Mutations in a minibinder against an Fe-S metabolism associated domain-containing protein

The target is an Fe-S metabolism associated domain-containing protein, or possibly one domain of it.

Target sequence: MTRAAEDIVADFQFLEGSDRLQLLLEFSEALPELDERYGNHPELLERVEECQSPVFIAVDGTAAKIVLHFSAPRESPTTRGFASILFTALSSHSADEILQLSDDFPTELGLDHIITPLRVRGMRGMLARIKRKTAELVAKDA

Starting binder, 94 residues: SDKVKFMNLLLKEINKVLEEKKGLVTEEDIKDLEEALKELEKKVEELPDEKMEELVEEVKNKKSTEEILKIAAHYLPVRAVVRVHRVVSRIANR

Co-folded model of the target and the binder:
């Protein structure tokens, strides 16, 4: 697990109840806006169909340094918050580090206690798709 | 002021951790801690006086950074609070 991911897990586990939700919402506000180029090239984005909300991702960079890009609506702040957590934990890390992140990462944050099971499943789907896109990028560069 | 009192109560407990781990505290630890505390203090300055009074009353008899910071998370931006906790916890666990 990356140092950034470990820190985020520790932060969430320190907190309880509504404070975890508040941290998630603060992450939602912090999600970087998409680079201008994606406004001109929306075909570079992929819809995360596992999420009910219209979440889009792009994965680029190299096997040594993966760069993650997210679009998530402000109207879905918990989903947007999780995207922001993944950006913080994984962007600028190696493909191997990203692929090693547990599929149970949303549960490690205690999110299953503060949001609906359907949203937790969507979050797991978002992570799984990022891992697949990361693996595809590495295979292409091999 | 209640803002100064809160910061002093928190720093008192942080200093206990620093003294316990004196020989294990790095320059990077001190830098990270100073940065986290500076950000937290900015948020403390923004808290309304009546909320600040409530916060001080709740933490005045607490005897650990963890207890103080758990309460502080109800009043202050959570990311600023957990950043301080993370650095202190890293030092304490050496």
């Amino acid at each position: 697990m990356t140092r950034a991911a470990e820190d985020i897990v520790a932060d969430f586990q320190f907190l309880e109840g509504s404070d975890r939700l508040q941290l998630l919402l603060e992450f939602s506000e912090a999600l970087p806006e998409l680079d201008e180029r994606y406004g001109n090239h929306p075909e570079l984005l992929e819809r995360v169909e596992e999420c009910q909300s219209p979440v889009f991702i792009a994965v680029d960079g190299t096997a040594a340094k993966i760069v993650l890009h997210f679009s998530a609506p402000r109207e879905s702040p918990t989903t947007r918050g999780f995207a922001s957590i993944l950006f913080t934990a994984l962007s600028s890390h190696s493909a191997d580090e990203i692929l090693q992140l547990s599929d149970d990462f949303p549960t490690e944050l205690g999110l299953d206690h503060i949001i609906t099971p359907l949203r937790v499943r969507g979050m797991r789907g978002m992570l799984a798709r990022i891992k697949r896109k990361t693996a595809e990028l590495v295979a292409k560069d091999a | 002021s209640d803002k100064v009192k809160f910061m002093n109560l928190l720093l008192k407990e942080i200093n206990k951790v620093l003294e316990e781990k004196k020989g294990l505290v790095t320059e990077e630890d001190i830098k990270d801690l100073e940065e986290a505390l500076k950000e937290l203090e900015k948020k403390v300055e923004e808290l309304p006086d009546e909320k600040m009074e409530e916060l001080v009353e709740e933490v005045k008899n607490k005897k650990s950074t963890e207890e103080i910071l758990k309460i502080a998370a109800h009043y202050l931006p959570v990311r600023a609070v957990v950043r301080v906790h993370r650095v202190v916890s890293r030092i304490a666990n050496r």

Every structure and effect described here comes from computational prediction, not measurement.

Variant 1 puts tryptophan in place of Lys70 and histidine in place of Arg86. Lys70, on binder helix 4, rests against target Phe14, while Arg86, on helix 5, touches target Asp7 and forms a salt bridge with target Asp11. Predicted binding is sharply reduced, and the binder can no longer be placed reliably. Histidine is shorter than arginine and mostly uncharged, so it probably cannot keep the salt bridge, though the bulky tryptophan may also matter. The starting sequence remains the working design.

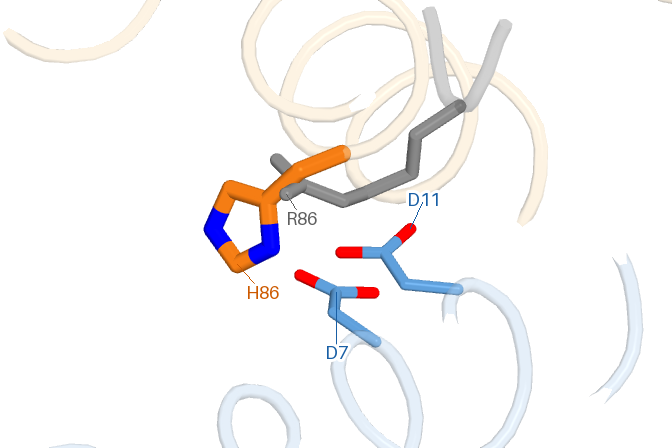
Histidine in place of binder Arg86, with the old side chain gray, the new one orange, and target Asp7 and Asp11 blue. In every panel, a dashed line is a polar contact in that particular model; only those that persist from model to model count as bonds in the text.

Variant 2 has aspartate in place of Glu66 and lysine in place of Leu69, two helix 4 residues that only graze target Phe14. Predicted binding is greatly reduced, with no dependable arrangement of the complex to inspect. A charged lysine may suit the edge of the phenyl ring poorly, and aspartate favors helices less than glutamate does.

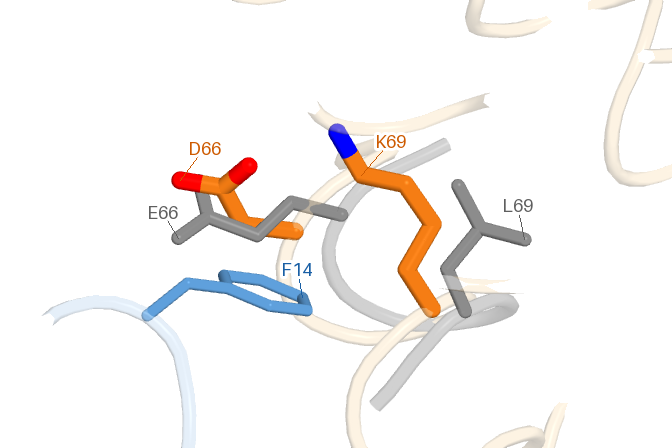
Lysine in place of binder Leu69 and aspartate in place of Glu66, beside target Phe14.

Variant 3 carries arginine in place of Lys70, which lies on target Phe14, and methionine in place of Arg86, the partner of target Asp7 and Asp11. Predicted binding is reduced, and the binder shifts. Arg70 finds no lasting contact, while Met86 settles against target Ala10, Asp11 and Phe14. Binder Arg79 now pairs with target Asp11, and binder Arg83 with both Asp7 and Asp11. Meanwhile binder His74 loses its hydrogen bond to target Asp19, Val78 leaves target Leu23, and Arg79 stops packing against target Glu26. The acidic patch seems to recruit other arginines once Arg86 is gone, at a cost to the rest of the interface.

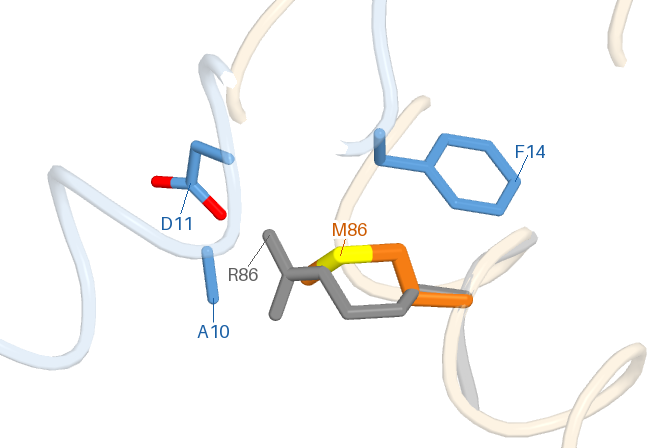
Methionine in place of binder Arg86 near target Ala10, Asp11 and Phe14, with the earlier binder overlaid on the variant.

Variant 4 introduces arginine in place of Lys3 on binder helix 1 and lysine in place of Glu54 on helix 3. Neither original residue makes lasting contact with the target. Predicted binding is essentially unchanged. The new side chains do not engage the target either, which probably explains why even a charge reversal is tolerated. Neither mutation is kept.

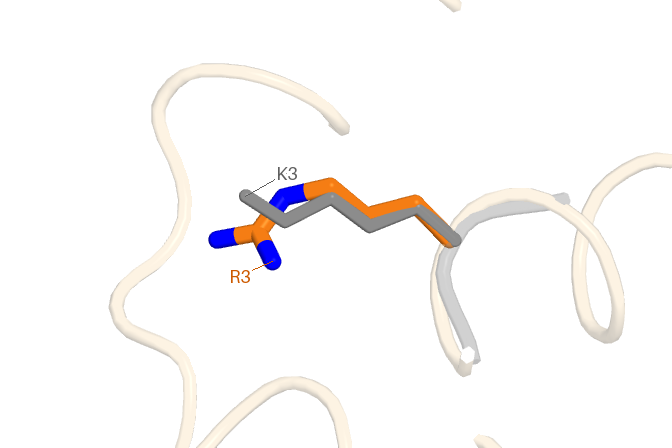
Arginine in place of binder Lys3, with no target residue near enough to draw.

Variant 5 has methionine in place of Glu66, which brushes target Phe14, and lysine in place of Arg79. From helix 5, Arg79 lies against target Leu23, Glu26 and Phe27, with a backbone hydrogen bond to Glu26. The result is a large reduction in predicted binding and an uncertain placement of the binder. Lysine preserves the charge, so positive charge at position 79 appears insufficient to hold the complex, although the mutation at 66 could be responsible.

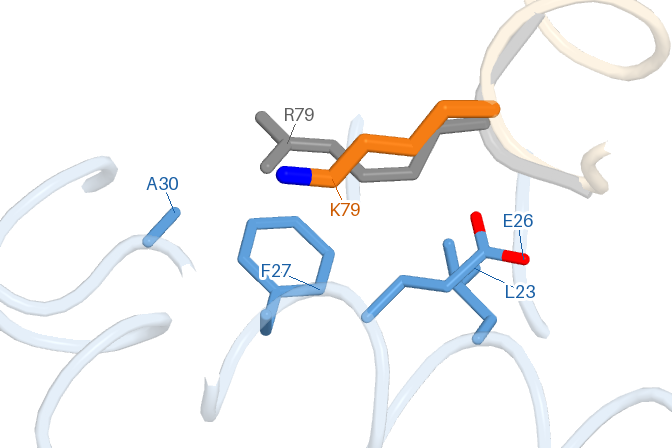
Lysine in place of binder Arg79, with target Leu23, Glu26, Phe27 and Ala30.

Variant 6 puts lysine in place of Thr26, a binder loop residue without stable target contact, and tyrosine in place of Val78. This helix 5 valine sits among target Leu15, Gln22, Leu23 and Glu26, and has a backbone hydrogen bond to Glu26. Predicted binding is strongly reduced, and no convincing complex emerges. A site that fits a small branched side chain may have trouble accepting an aromatic ring.

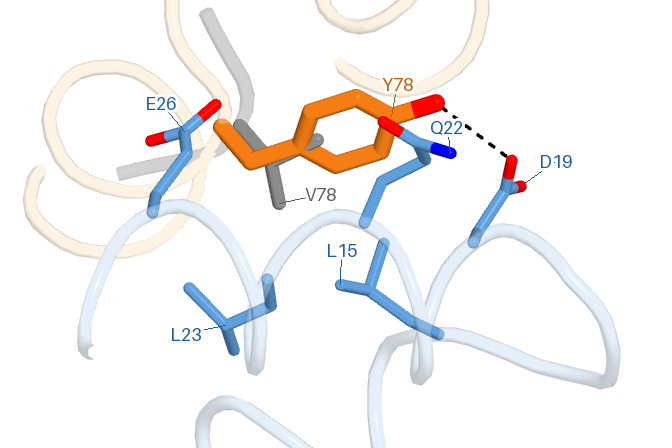
Tyrosine in place of binder Val78, among target Leu15, Asp19, Gln22, Leu23 and Glu26.

Variant 7 combines glutamate in place of Asp32, a helix 2 residue with no regular target partner, with methionine in place of Arg79, which lies on target Leu23, Glu26 and Phe27. Predicted binding is greatly improved. Glu32 forms a salt bridge with target Arg3, plausibly thanks to its extra length. Met79 keeps the arginine's contacts, including the backbone hydrogen bond, and its flexible nonpolar chain probably suits the leucine and phenylalanine better. Either mutation could account for the gain, and both enter the working design.

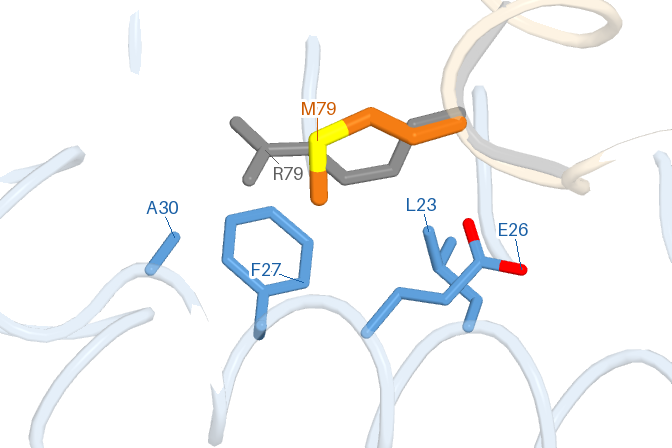
Methionine in place of binder Arg79, with target Leu23, Glu26, Phe27 and Ala30.

Variant 8 carries glutamine in place of Glu66, at the fringe of target Phe14, and isoleucine in place of Val78, which touches target Leu15, Gln22, Leu23 and Glu26. Relative to the new working design, predicted binding is reduced. Gln66 still only grazes the ring. Ile78 keeps the backbone hydrogen bond but trades packing against target Glu26 for Asp19, suggesting that even one added carbon alters the fit.

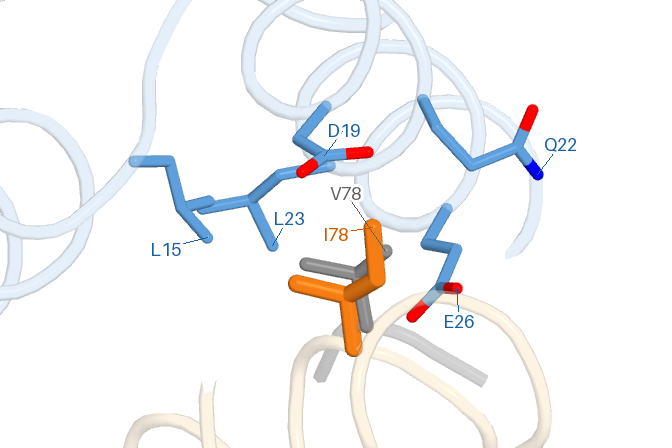
Isoleucine in place of binder Val78, among target Leu15, Asp19, Gln22, Leu23 and Glu26.

Variant 9 has arginine in place of His74, the helix 4 residue that hydrogen bonds to target Asp19, and asparagine in place of Arg86, which meets target Asp7 and Asp11. Predicted binding is much reduced, leaving the binder's position in doubt. Asparagine lacks the charge and reach for a salt bridge, and arginine may be too long to reproduce the histidine's bond.

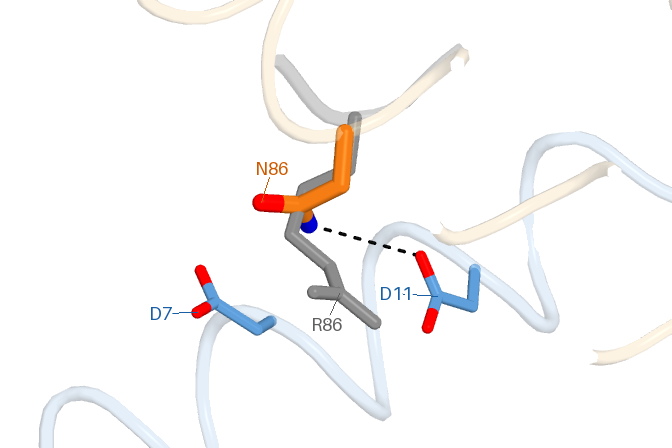
Asparagine in place of binder Arg86, with target Asp7 and Asp11.

Variant 10 puts glutamate in place of Lys5, which has no lasting target contact from helix 1, and methionine in place of Leu69, which in the working design rests on target Phe14. This pair improves predicted binding, and both mutations are carried forward. Met69 lies on the same ring, and Glu5 gains no partner. Methionine may adapt better to the aromatic surface, and less positive charge might matter, but the contacts do not distinguish these explanations.

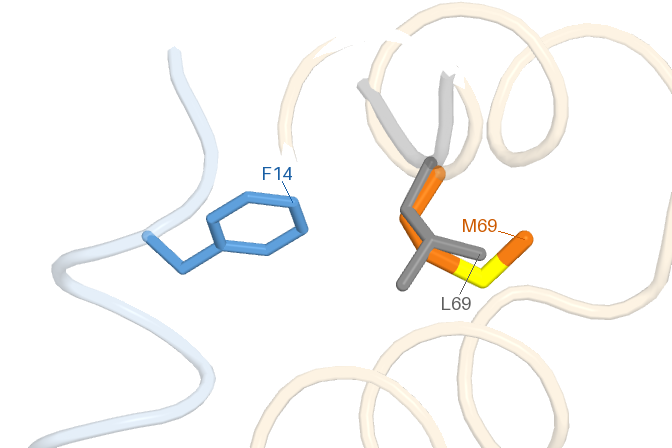
Methionine in place of binder Leu69, beside target Phe14.

Variant 11 introduces histidine in place of Lys70, a neighbor of target Phe14, and glycine in place of Met79, which covers target Leu23, Glu26 and Phe27. Predicted binding is sharply reduced. His70 still touches Phe14, but Gly79 retains only the backbone hydrogen bond. Binder His74 also loses its bond to target Asp19, and Val78 its packing against target Glu26. Removing the side chain at 79 is the likelier cause, since glycine leaves the nonpolar patch uncovered and can loosen a helix.

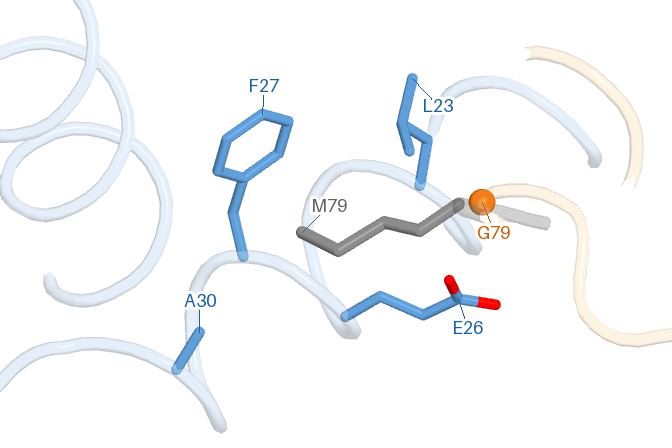
Glycine in place of binder Met79, with target Leu23, Glu26, Phe27 and Ala30.

Variant 12 has isoleucine in place of Lys70, on target Phe14, and tyrosine in place of Val78, amid target Leu15, Gln22, Leu23 and Glu26. Predicted binding is reduced. Ile70 keeps the ring contact, and Tyr78 keeps the valine's partners while adding packing and a hydrogen bond with target Asp19. However, binder Met79 loses target Leu23. The large ring may gain its contacts at its neighbor's expense, consistent with the other variants that enlarge position 78.

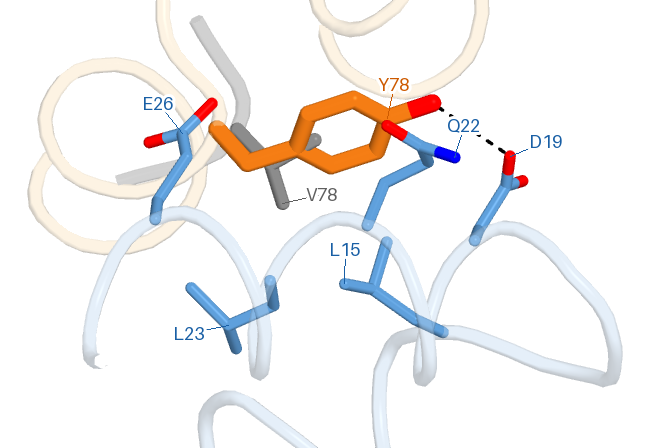
Tyrosine in place of binder Val78, shown with target Leu15, Asp19, Gln22, Leu23 and Glu26.

Variant 13 carries aspartate in place of Asn15 on binder helix 1 and isoleucine in place of Val87 on helix 5. Neither original residue consistently touches the target. A large reduction in predicted binding follows. The new residues make no lasting target contact either, so the contacts do not explain the loss.

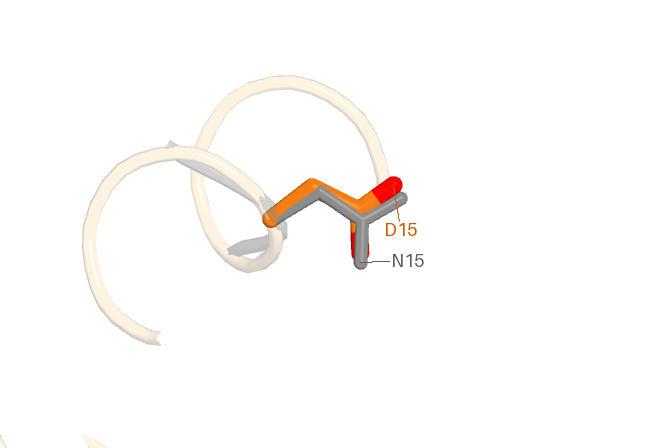
Aspartate in place of binder Asn15, with no target residue near enough to draw.

Variant 14 puts isoleucine in place of Lys70, which leans on target Phe14, and tyrosine in place of Arg86, which by now forms salt bridges with both target Asp7 and Asp11. Predicted binding is greatly reduced, and the modelled complex is too uncertain to read. A neutral ring cannot balance two carboxylates. Variant 12 also has Ile70 and suffers less, which points toward position 86 without isolating it.

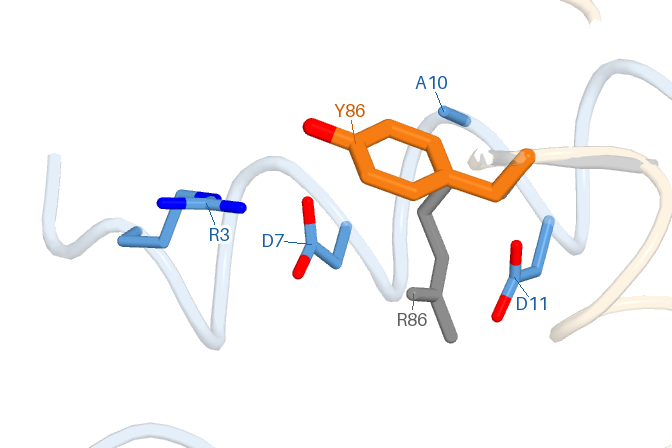
Tyrosine in place of binder Arg86, overlaid on the earlier design's pose, with target Arg3, Asp7, Ala10 and Asp11.

Variant 15 has lysine in place of Val4 on binder helix 1 and isoleucine in place of Val87, both positions without a regular target partner. Predicted binding is improved, and the pair joins the working design. Neither new residue engages the target, so any benefit is presumably indirect, perhaps through the binder's fold or charge. Ile87 also appears in variant 13, making binder Asp15 the likelier source of that loss.

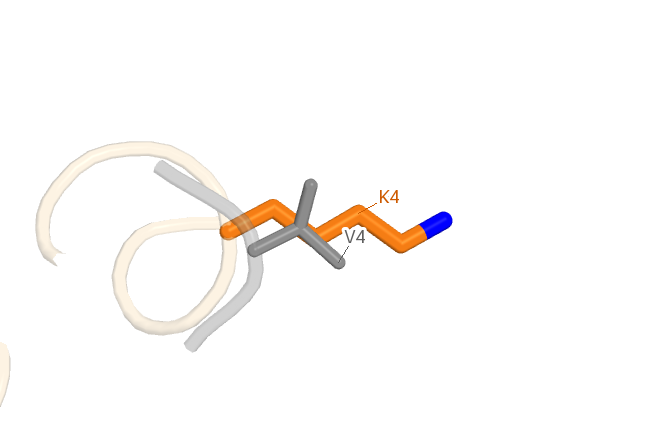
Lysine in place of binder Val4, with no target residue close enough to show.

Variant 16 introduces phenylalanine in place of Met69 and tyrosine in place of Lys70, both of which lie against target Phe14. These mutations reduce predicted binding. Phe69 keeps the contact, but Tyr70 only skims target Phe14 and Glu16. Binder Val82 loses target Phe14, and Arg86 no longer packs against target Asp11. Two rigid rings may crowd the target's phenylalanine and disturb the seating of helix 5.

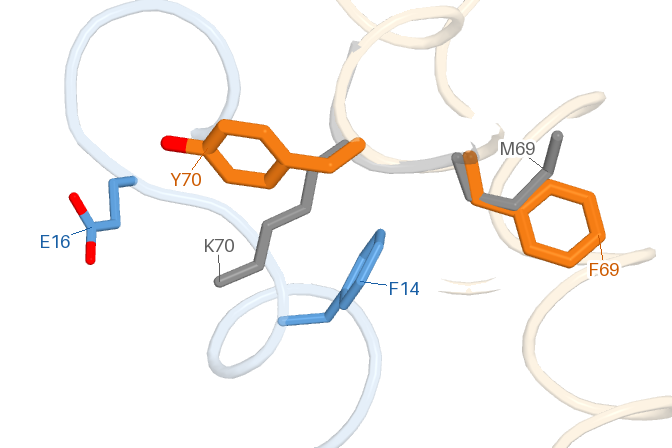
Tyrosine in place of binder Lys70 and phenylalanine in place of Met69, with target Phe14 and Glu16.

The best design overall is variant 15, with a confidently modelled interface and predicted binding greatly improved over the start. Its new residues are Lys4, Glu5, Glu32, Met69, Met79 and Ile87.

Final binder sequence: SDKKEFMNLLLKEINKVLEEKKGLVTEEDIKELEEALKELEKKVEELPDEKMEELVEEVKNKKSTEEIMKIAAHYLPVMAVVRVHRIVSRIANR

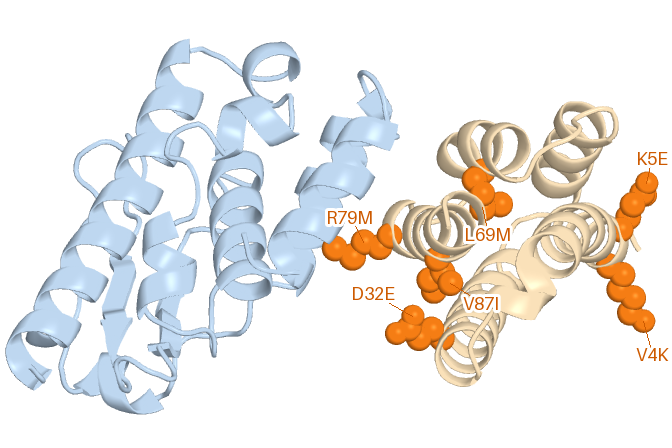
The whole final complex, with the target pale blue, the binder pale orange, and side chains that differ from the start as orange spheres.

The predictions favor a binder whose helices 4 and 5 cover the target's nonpolar Phe14, Leu15, Leu23 and Phe27 while supplying partners for the nearby aspartates. Since all mutations come in pairs, preferences at single positions are inferences. Binder position 78 does best with a small valine, and 79 with a long, flexible, nonpolar methionine, each with a backbone hydrogen bond to target Glu26. Around target Phe14, the favored binder residues are the flexible Met69 and Lys70, together with Val82 and His85, which no variant changes.

On the polar side, the predictions favor keeping binder His74 for target Asp19 and Arg86 for target Asp7 and Asp11. Every variant that replaces Arg86 has reduced predicted binding. Binder Glu32 can reach target Arg3, although that salt bridge is not among the final design's contacts, and binder Arg90 sits close to the same arginine, a possible repulsion that remains untested. The predictions argue against enlarging position 78, stripping the side chain from 79, removing the charge at 86, or placing aromatic rings at both 69 and 70. They also caution against assuming that positions without target contacts are free to change.